Engineer: The target is DUF3168 from Gemmataceae, possibly a single domain of it: MASIQEELRAALGADPALTTLVGDRIYPGEIPDDEDPTPWLYYAVPESVPFEALDSPTDVRSEVEFHSLADTYATAKAVIDAVLRVVEGYRGDVLRSAFWDGTSEETTEDGYHHVVRMTVWWVKS

The starting minibinder is: QPRNRNLIGTATRLDDGSLKLEAKDLRDPDNSPIQEMIVGGDGPDSYRLLEAQENDETNTVRLFIMDSDGDIHAVIVPADQVDVDELLQ

Structure prediction before any mutation:
Amino acid sequence: MASIQEELRAALGADPALTTLVGDRIYPGEIPDDEDPTPWLYYAVPESVPFEALDSPTDVRSEVEFHSLADTYATAKAVIDAVLRVVEGYRGDVLRSAFWDGTSEETTEDGYHHVVRMTVWWVKS
Amino acid sequence: QPRNRNLIGTATRLDDGSLKLEAKDLRDPDNSPIQEMIVGGDGPDSYRLLEAQENDETNTVRLFIMDSDGDIHAVIVPADQVDVDELLQ
């Protein structure tokens, strides 16, 4: 059975627009090195509070941040826009739903850093 | 049709204690139809409240509700239209 991290990685890696931008530089759970090529995408699914409903006993809510870093504003935004499109529409055995919480945009010394935050409901096995 | 709706609208407390939501698609509210949902009612089509998240910056509450098929939806409503502590009891 795939984990939520693995299911998200597979969904993101299957999108041609996203992979054209970042290649295989999609890092679930590990922050990339400062020297890693840009653009890249990072995310982690932290441990979350389980909500056991009478008719859905194992559903879990997590707050997930998807981070892009790129040399241009347009590329960083394009990565995050693709993430939002892929994840909001994705339905799988583990990921049940994902809801946009907000987006932040930041210029750092390492480049353009864009973050989309999402609330993700998923099934913990 | 999308199974997992992300909506924004209004909430009205009904006489039986249930909550009526009237909401549109969050990402395209001007071009989406109003959808009505009843939370906490007795009917088979009633939604169950899973969680409410307050946002003090926008003075709103986001309600996560489950339909009878087990699908989860999100509805943002003005904070002054709901009492979060009462809803979660």

Analyst: However plausible, the structures and binding effects here are computed, not measured.

Engineer: Rate Arg27→Asn, Glu51→Met and Phe64→Trp as modifications to the binder.

Analyst: Very harmful, the predictions say. Arg27 and Glu51 form salt bridges with the target's Glu88 and Arg61, and Phe64 rests against its Phe99, Thr119 and Trp121. The variant cannot be placed reliably. Losing both charges or enlarging the ring could be responsible.

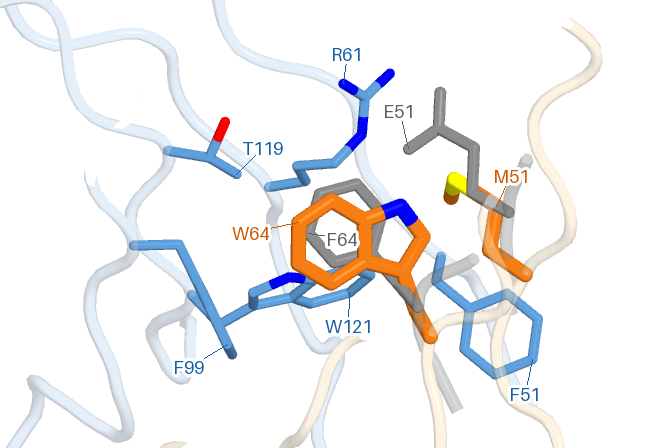
Phe64→Trp and Glu51→Met near target Arg61, Phe99 and Trp121, with old side chains gray, new ones orange and target residues blue. Each close-up shows one of several predicted models, with close polar atoms joined by dashes; the text goes by what most predictions agree on, which may be fewer bonds.

Engineer: How do Pro2→Val and Ala74→Asp change affinity?

Analyst: They probably lower it. Pro2 only grazes the target's Arg91, while Ala74 sits against its Phe99. The new binding geometry is uncertain, but a carboxylate would plausibly be costly against that aromatic ring.

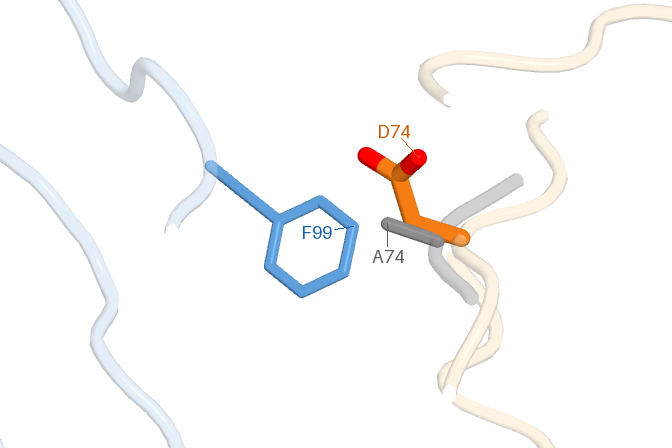
Ala74→Asp beside target Phe99.

Engineer: Should Arg62→Lys go into the affinity-maturation round?

Analyst: Optional; predicted binding is about the same, so the incumbent stays. Lysine keeps the salt bridge to the target's Asp101 but drops the hydrogen bond to its Thr119, suggesting that the charge matters more.

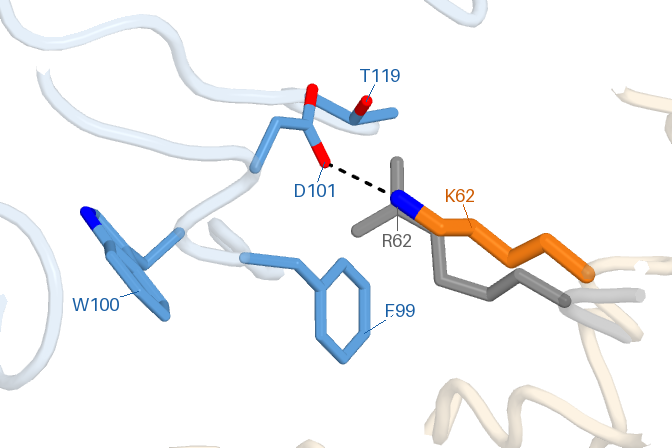
Arg62→Lys near target Asp101 and Thr119.

Engineer: Is the variant with Glu51→Asp and His73→Tyr an upgrade or a downgrade?

Analyst: A predicted upgrade, and the new incumbent. The shorter Asp51 keeps the salt bridge to the target's Arg61 and the contact with its Phe51, and now meets its Trp121. Position 73 only brushes target Phe99 either way. A better fit at 51 is plausible, though the mutations aren't separated.

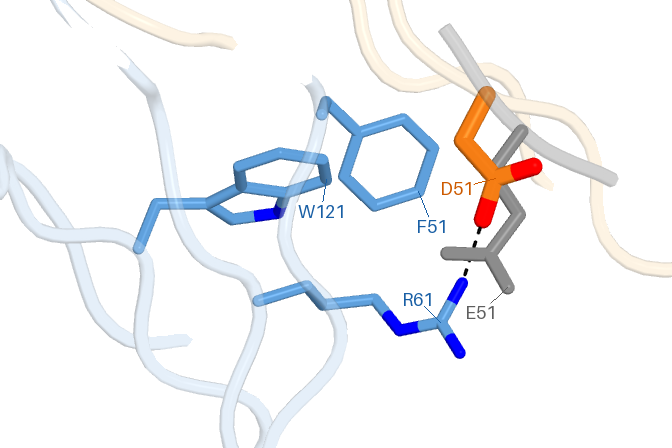
Glu51→Asp among target Phe51, Arg61 and Trp121.

Engineer: Rate Leu50→Phe, Arg62→Leu and Phe64→Leu.

Analyst: Very harmful, most likely, with no dependable model of the complex. The incumbent's Leu50 and Phe64 both lean on the target's Trp121. This step reshapes that packing while removing the charge that pairs with target Asp101, and either could hurt.

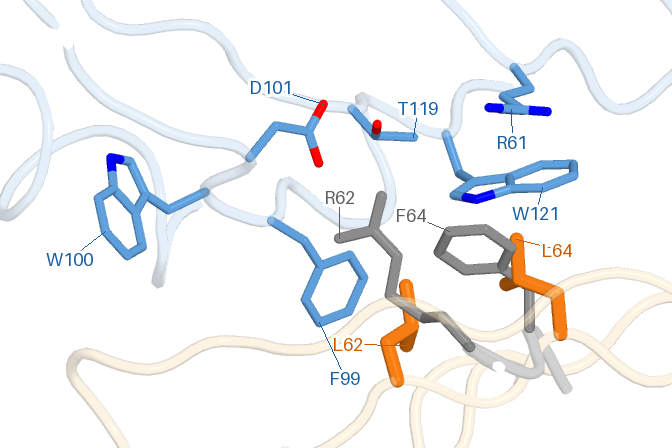
Phe64→Leu and Arg62→Leu near target Phe99, Asp101 and Trp121.

Engineer: What do Arg5→Asn, Ile72→Val and Asp80→Glu do to affinity?

Analyst: They probably raise it, and all three carry forward. Arg5 lies against the target's Arg91, positive against positive, whereas Asn5 settles on its Phe99. Val72 keeps isoleucine's contacts with target Phe99 and Trp121 and adds Arg96. Position 80 has no lasting contact. Relieved repulsion and a snugger fit may both contribute.

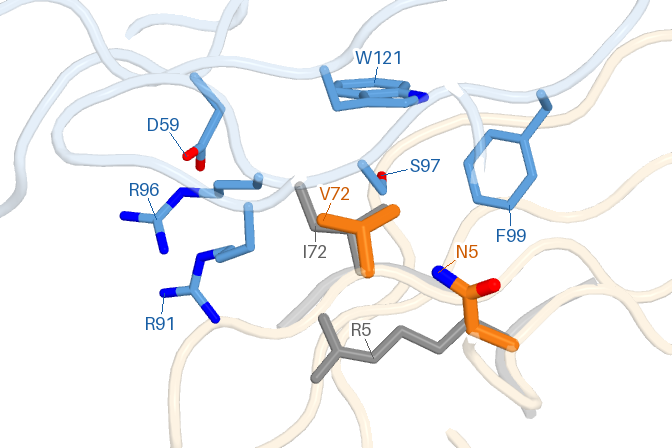
Ile72→Val and Arg5→Asn near target Arg91, Arg96, Phe99 and Trp121.

Engineer: Does Gln53→Asp belong in the maturation round?

Analyst: Yes; it is predicted to boost binding and joins the incumbent. Gln53 hardly reaches the target's Arg61, but aspartate forms a salt bridge with it, alongside the binder's Asp51. The binder's Phe64 now meets that arginine too. This mutation comes alone, and the added charge pair is the likely explanation.

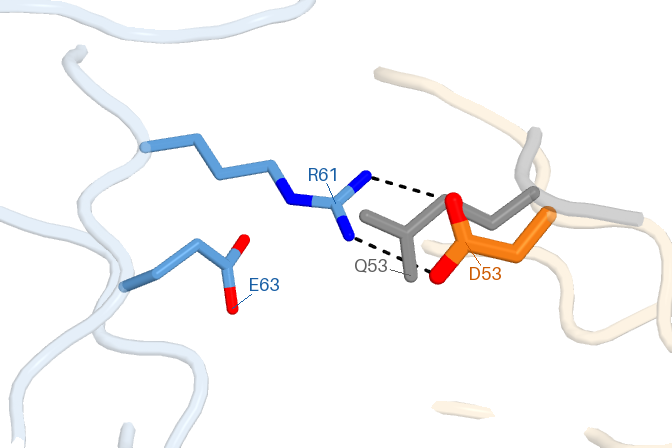
Gln53→Asp near target Arg61 and Glu63.

Engineer: Upgrade or downgrade: Asp51→Gln, Gly70→Glu and Val72→Tyr?

Analyst: A large predicted downgrade. Gln51 reduces the salt bridge with the target's Arg61 to a hydrogen bond, and Glu70 puts a negative charge near its Asp59. Tyr72 hydrogen-bonds to that aspartate but loses valine's backbone bond to target Ser97. The poorer charge matching may outweigh the extra contact.

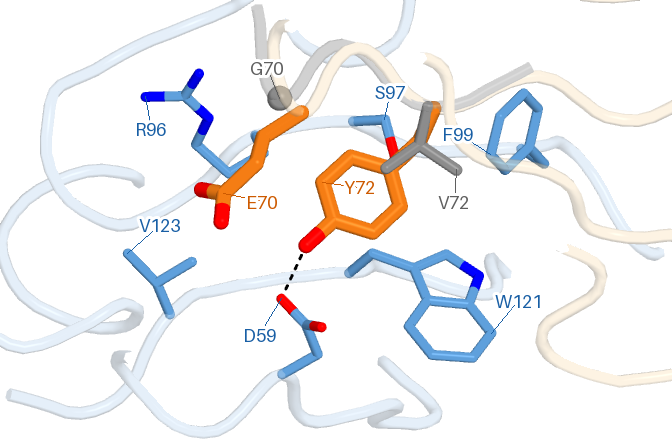
Val72→Tyr and Gly70→Glu near target Asp59, Ser97 and Trp121.

Engineer: How would you rate Arg3→Tyr, Arg48→Met and Tyr73→Trp?

Analyst: Very harmful, in all likelihood. Arg3 hydrogen-bonds to the target's Ser97 and to the backbone of its Tyr90 and Arg96; tyrosine merely skims its Glu88. The binder's Asn5 also loses its bond to Ser97. Positions 48 and 73 make little contact before or after, so the loosened loop is my suspect.

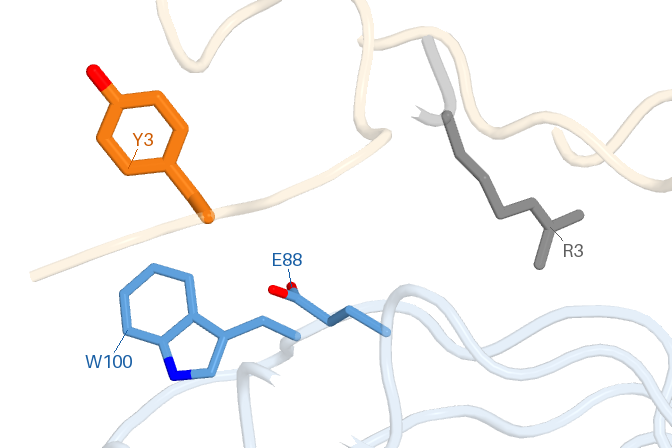
Arg3→Tyr with target Glu88 and Trp100, the old binder laid onto the new pose.

Engineer: How does Asp71→Tyr change affinity?

Analyst: It probably lowers it. Aspartate forms a salt bridge with the target's Arg91, while tyrosine only lies against it. The binder's Arg3 also loses its bonds to the target backbone. Perhaps the acid helps Arg3 sit close to Arg91 despite their like charges.

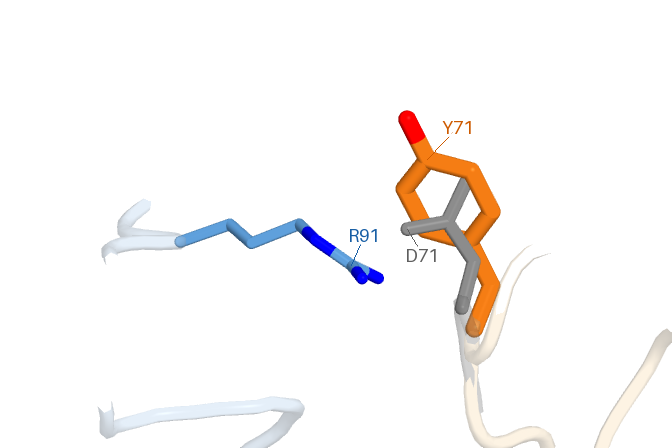
Asp71→Tyr beside target Arg91.

Engineer: Should Asn5→Gln and Asp51→Lys go forward?

Analyst: No; they are predicted to undermine binding badly, and no trustworthy arrangement emerges. Lysine would put a positive charge where Asp51 pairs with the target's Arg61. The longer Gln5 might also disturb asparagine's hydrogen bond to target Ser97.

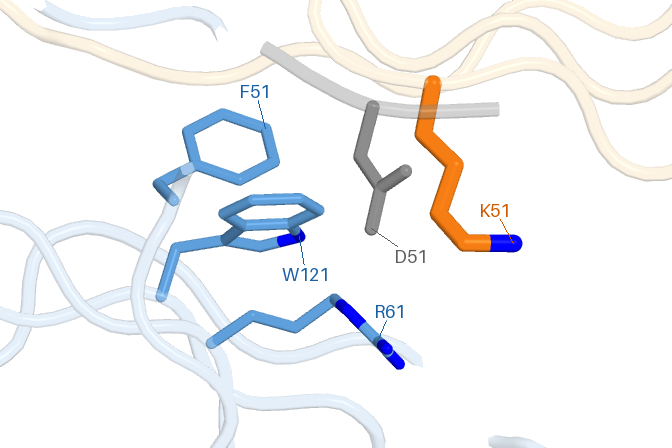
Asp51→Lys near target Phe51, Arg61 and Trp121.

Engineer: Is the variant with Arg3→Asn, Gly70→His and Tyr73→Ile an upgrade or a downgrade?

Analyst: Neither; a sideways move in the predictions, so the incumbent stays. Asn3 gives up arginine's contacts, but His70 hydrogen-bonds to the target's Ser56 and Asp59, and the binder's Asp71 switches from target Arg91 to Arg96. Position 73 remains marginal. New contacts may offset the losses, so Arg3 appears replaceable in some settings.

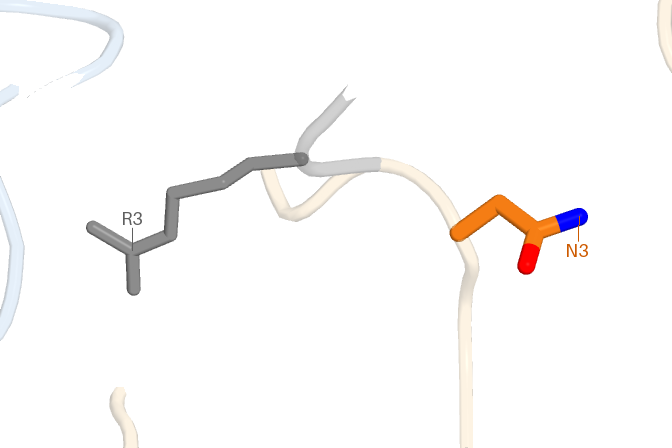
Arg3→Asn, with the old binder laid onto the new pose and no target residue close enough to draw.

Engineer: Rate Arg3→Lys, Asn5→Ser and Arg62→Glu.

Analyst: Very harmful, as modelled. Lys3 makes no stable contact, Ser5 lacks asparagine's bond to the target's Ser97, and Glu62 faces its Asp101 with a like charge. Attraction turns into repulsion, probably compounded by the detached loop.

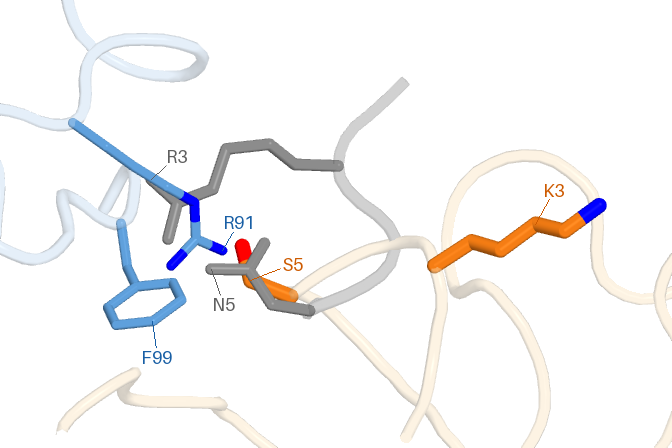
Arg3→Lys and Asn5→Ser with target Arg91 and Phe99, the old binder laid onto the new pose.

Engineer: What happens to affinity with Asn5→His, Asn6→Asp and Arg62→Gln?

Analyst: It probably falls sharply. His5 hydrogen-bonds to the target's Arg91 instead of Ser97, Asp6 brings a negative charge near its Glu88, and Gln62 abandons its Asp101. Both loop residues still touch target Phe99, so I suspect the polar changes.

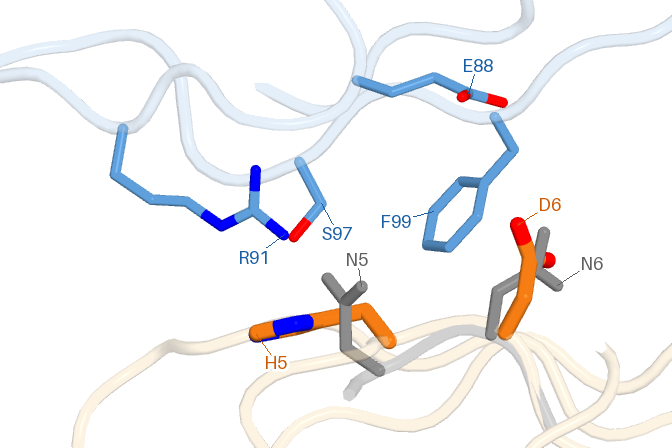
Asn5→His and Asn6→Asp near target Glu88, Arg91, Ser97 and Phe99.

Engineer: Should Phe64→Trp and Leu88→Gln enter the maturation round?

Analyst: No; predicted binding suffers greatly. Trp64 touches the same target residues as phenylalanine, namely Arg61, Phe99, Thr119 and Trp121, and binder position 88 stays clear of the target. The binder's Arg3 loses its bonds to the target backbone, but the contacts don't say why. The bigger ring might shift the binder, or glutamine might unsettle its helix.

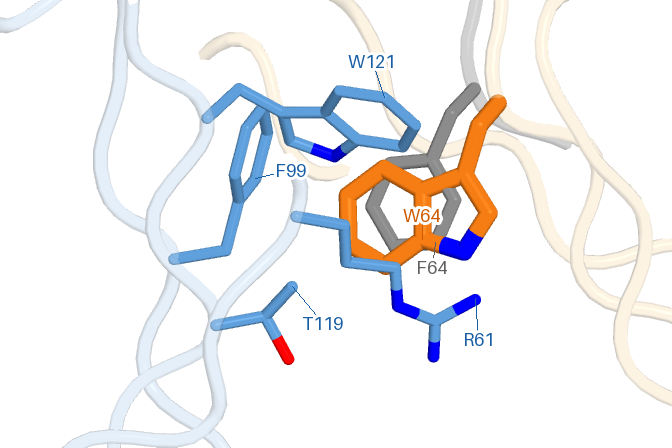
Phe64→Trp among target Arg61, Phe99, Thr119 and Trp121.

Engineer: Are Leu49→Trp, Asp53→Thr and Arg62→Tyr an upgrade or a downgrade?

Analyst: A large downgrade by prediction, with the binder's placement unresolved. Leu49 has no regular target contact, but the other mutations remove the charges paired with the target's Arg61 and Asp101, a plausible cause.

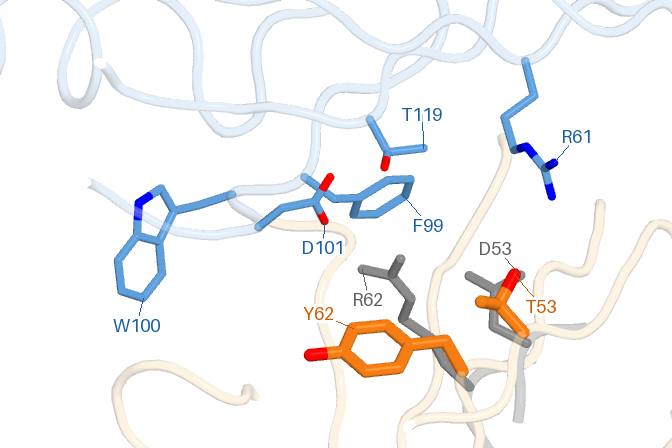
Arg62→Tyr and Asp53→Thr near target Arg61 and Asp101.

Engineer: Which design comes out best?

Analyst: The incumbent, carrying Arg5→Asn, Glu51→Asp, Gln53→Asp, Ile72→Val, His73→Tyr and Asp80→Glu. It is predicted to bind far better than the start, with a confidently modelled interface: QPRNNNLIGTATRLDDGSLKLEAKDLRDPDNSPIQEMIVGGDGPDSYRLLDADENDETNTVRLFIMDSDGDVYAVIVPAEQVDVDELLQ

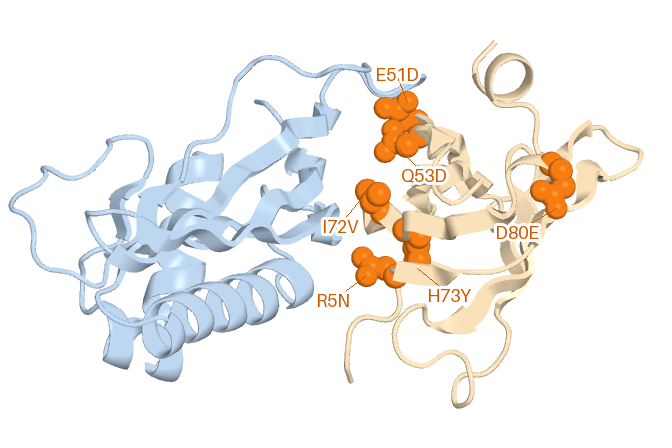
The final complex, with the target pale blue, the binder pale orange and side chains that differ from the start as orange spheres.

Engineer: What does this target want from a binder?

Analyst: The predictions favor a nonpolar core on the target's Phe99 and Trp121, supplied by the binder's Leu50, Phe64, Val72 and Ala74. Around it they favor opposite charges: binder Asp51 and Asp53 for target Arg61, Asp71 for Arg91, arginine or lysine at 62 for Asp101, and Arg27 for Glu88. The binder's Arg3 and Asn5 add hydrogen bonds around target Ser97, though other contacts may substitute.

They disfavor removing those charge pairs, placing acids near the target's Asp59, Glu88 or Asp101, putting a charge at binder position 74, and enlarging the core side chains. Most of these warnings come from combined mutations, so the clearest evidence is for the aspartates at binder positions 53 and 71.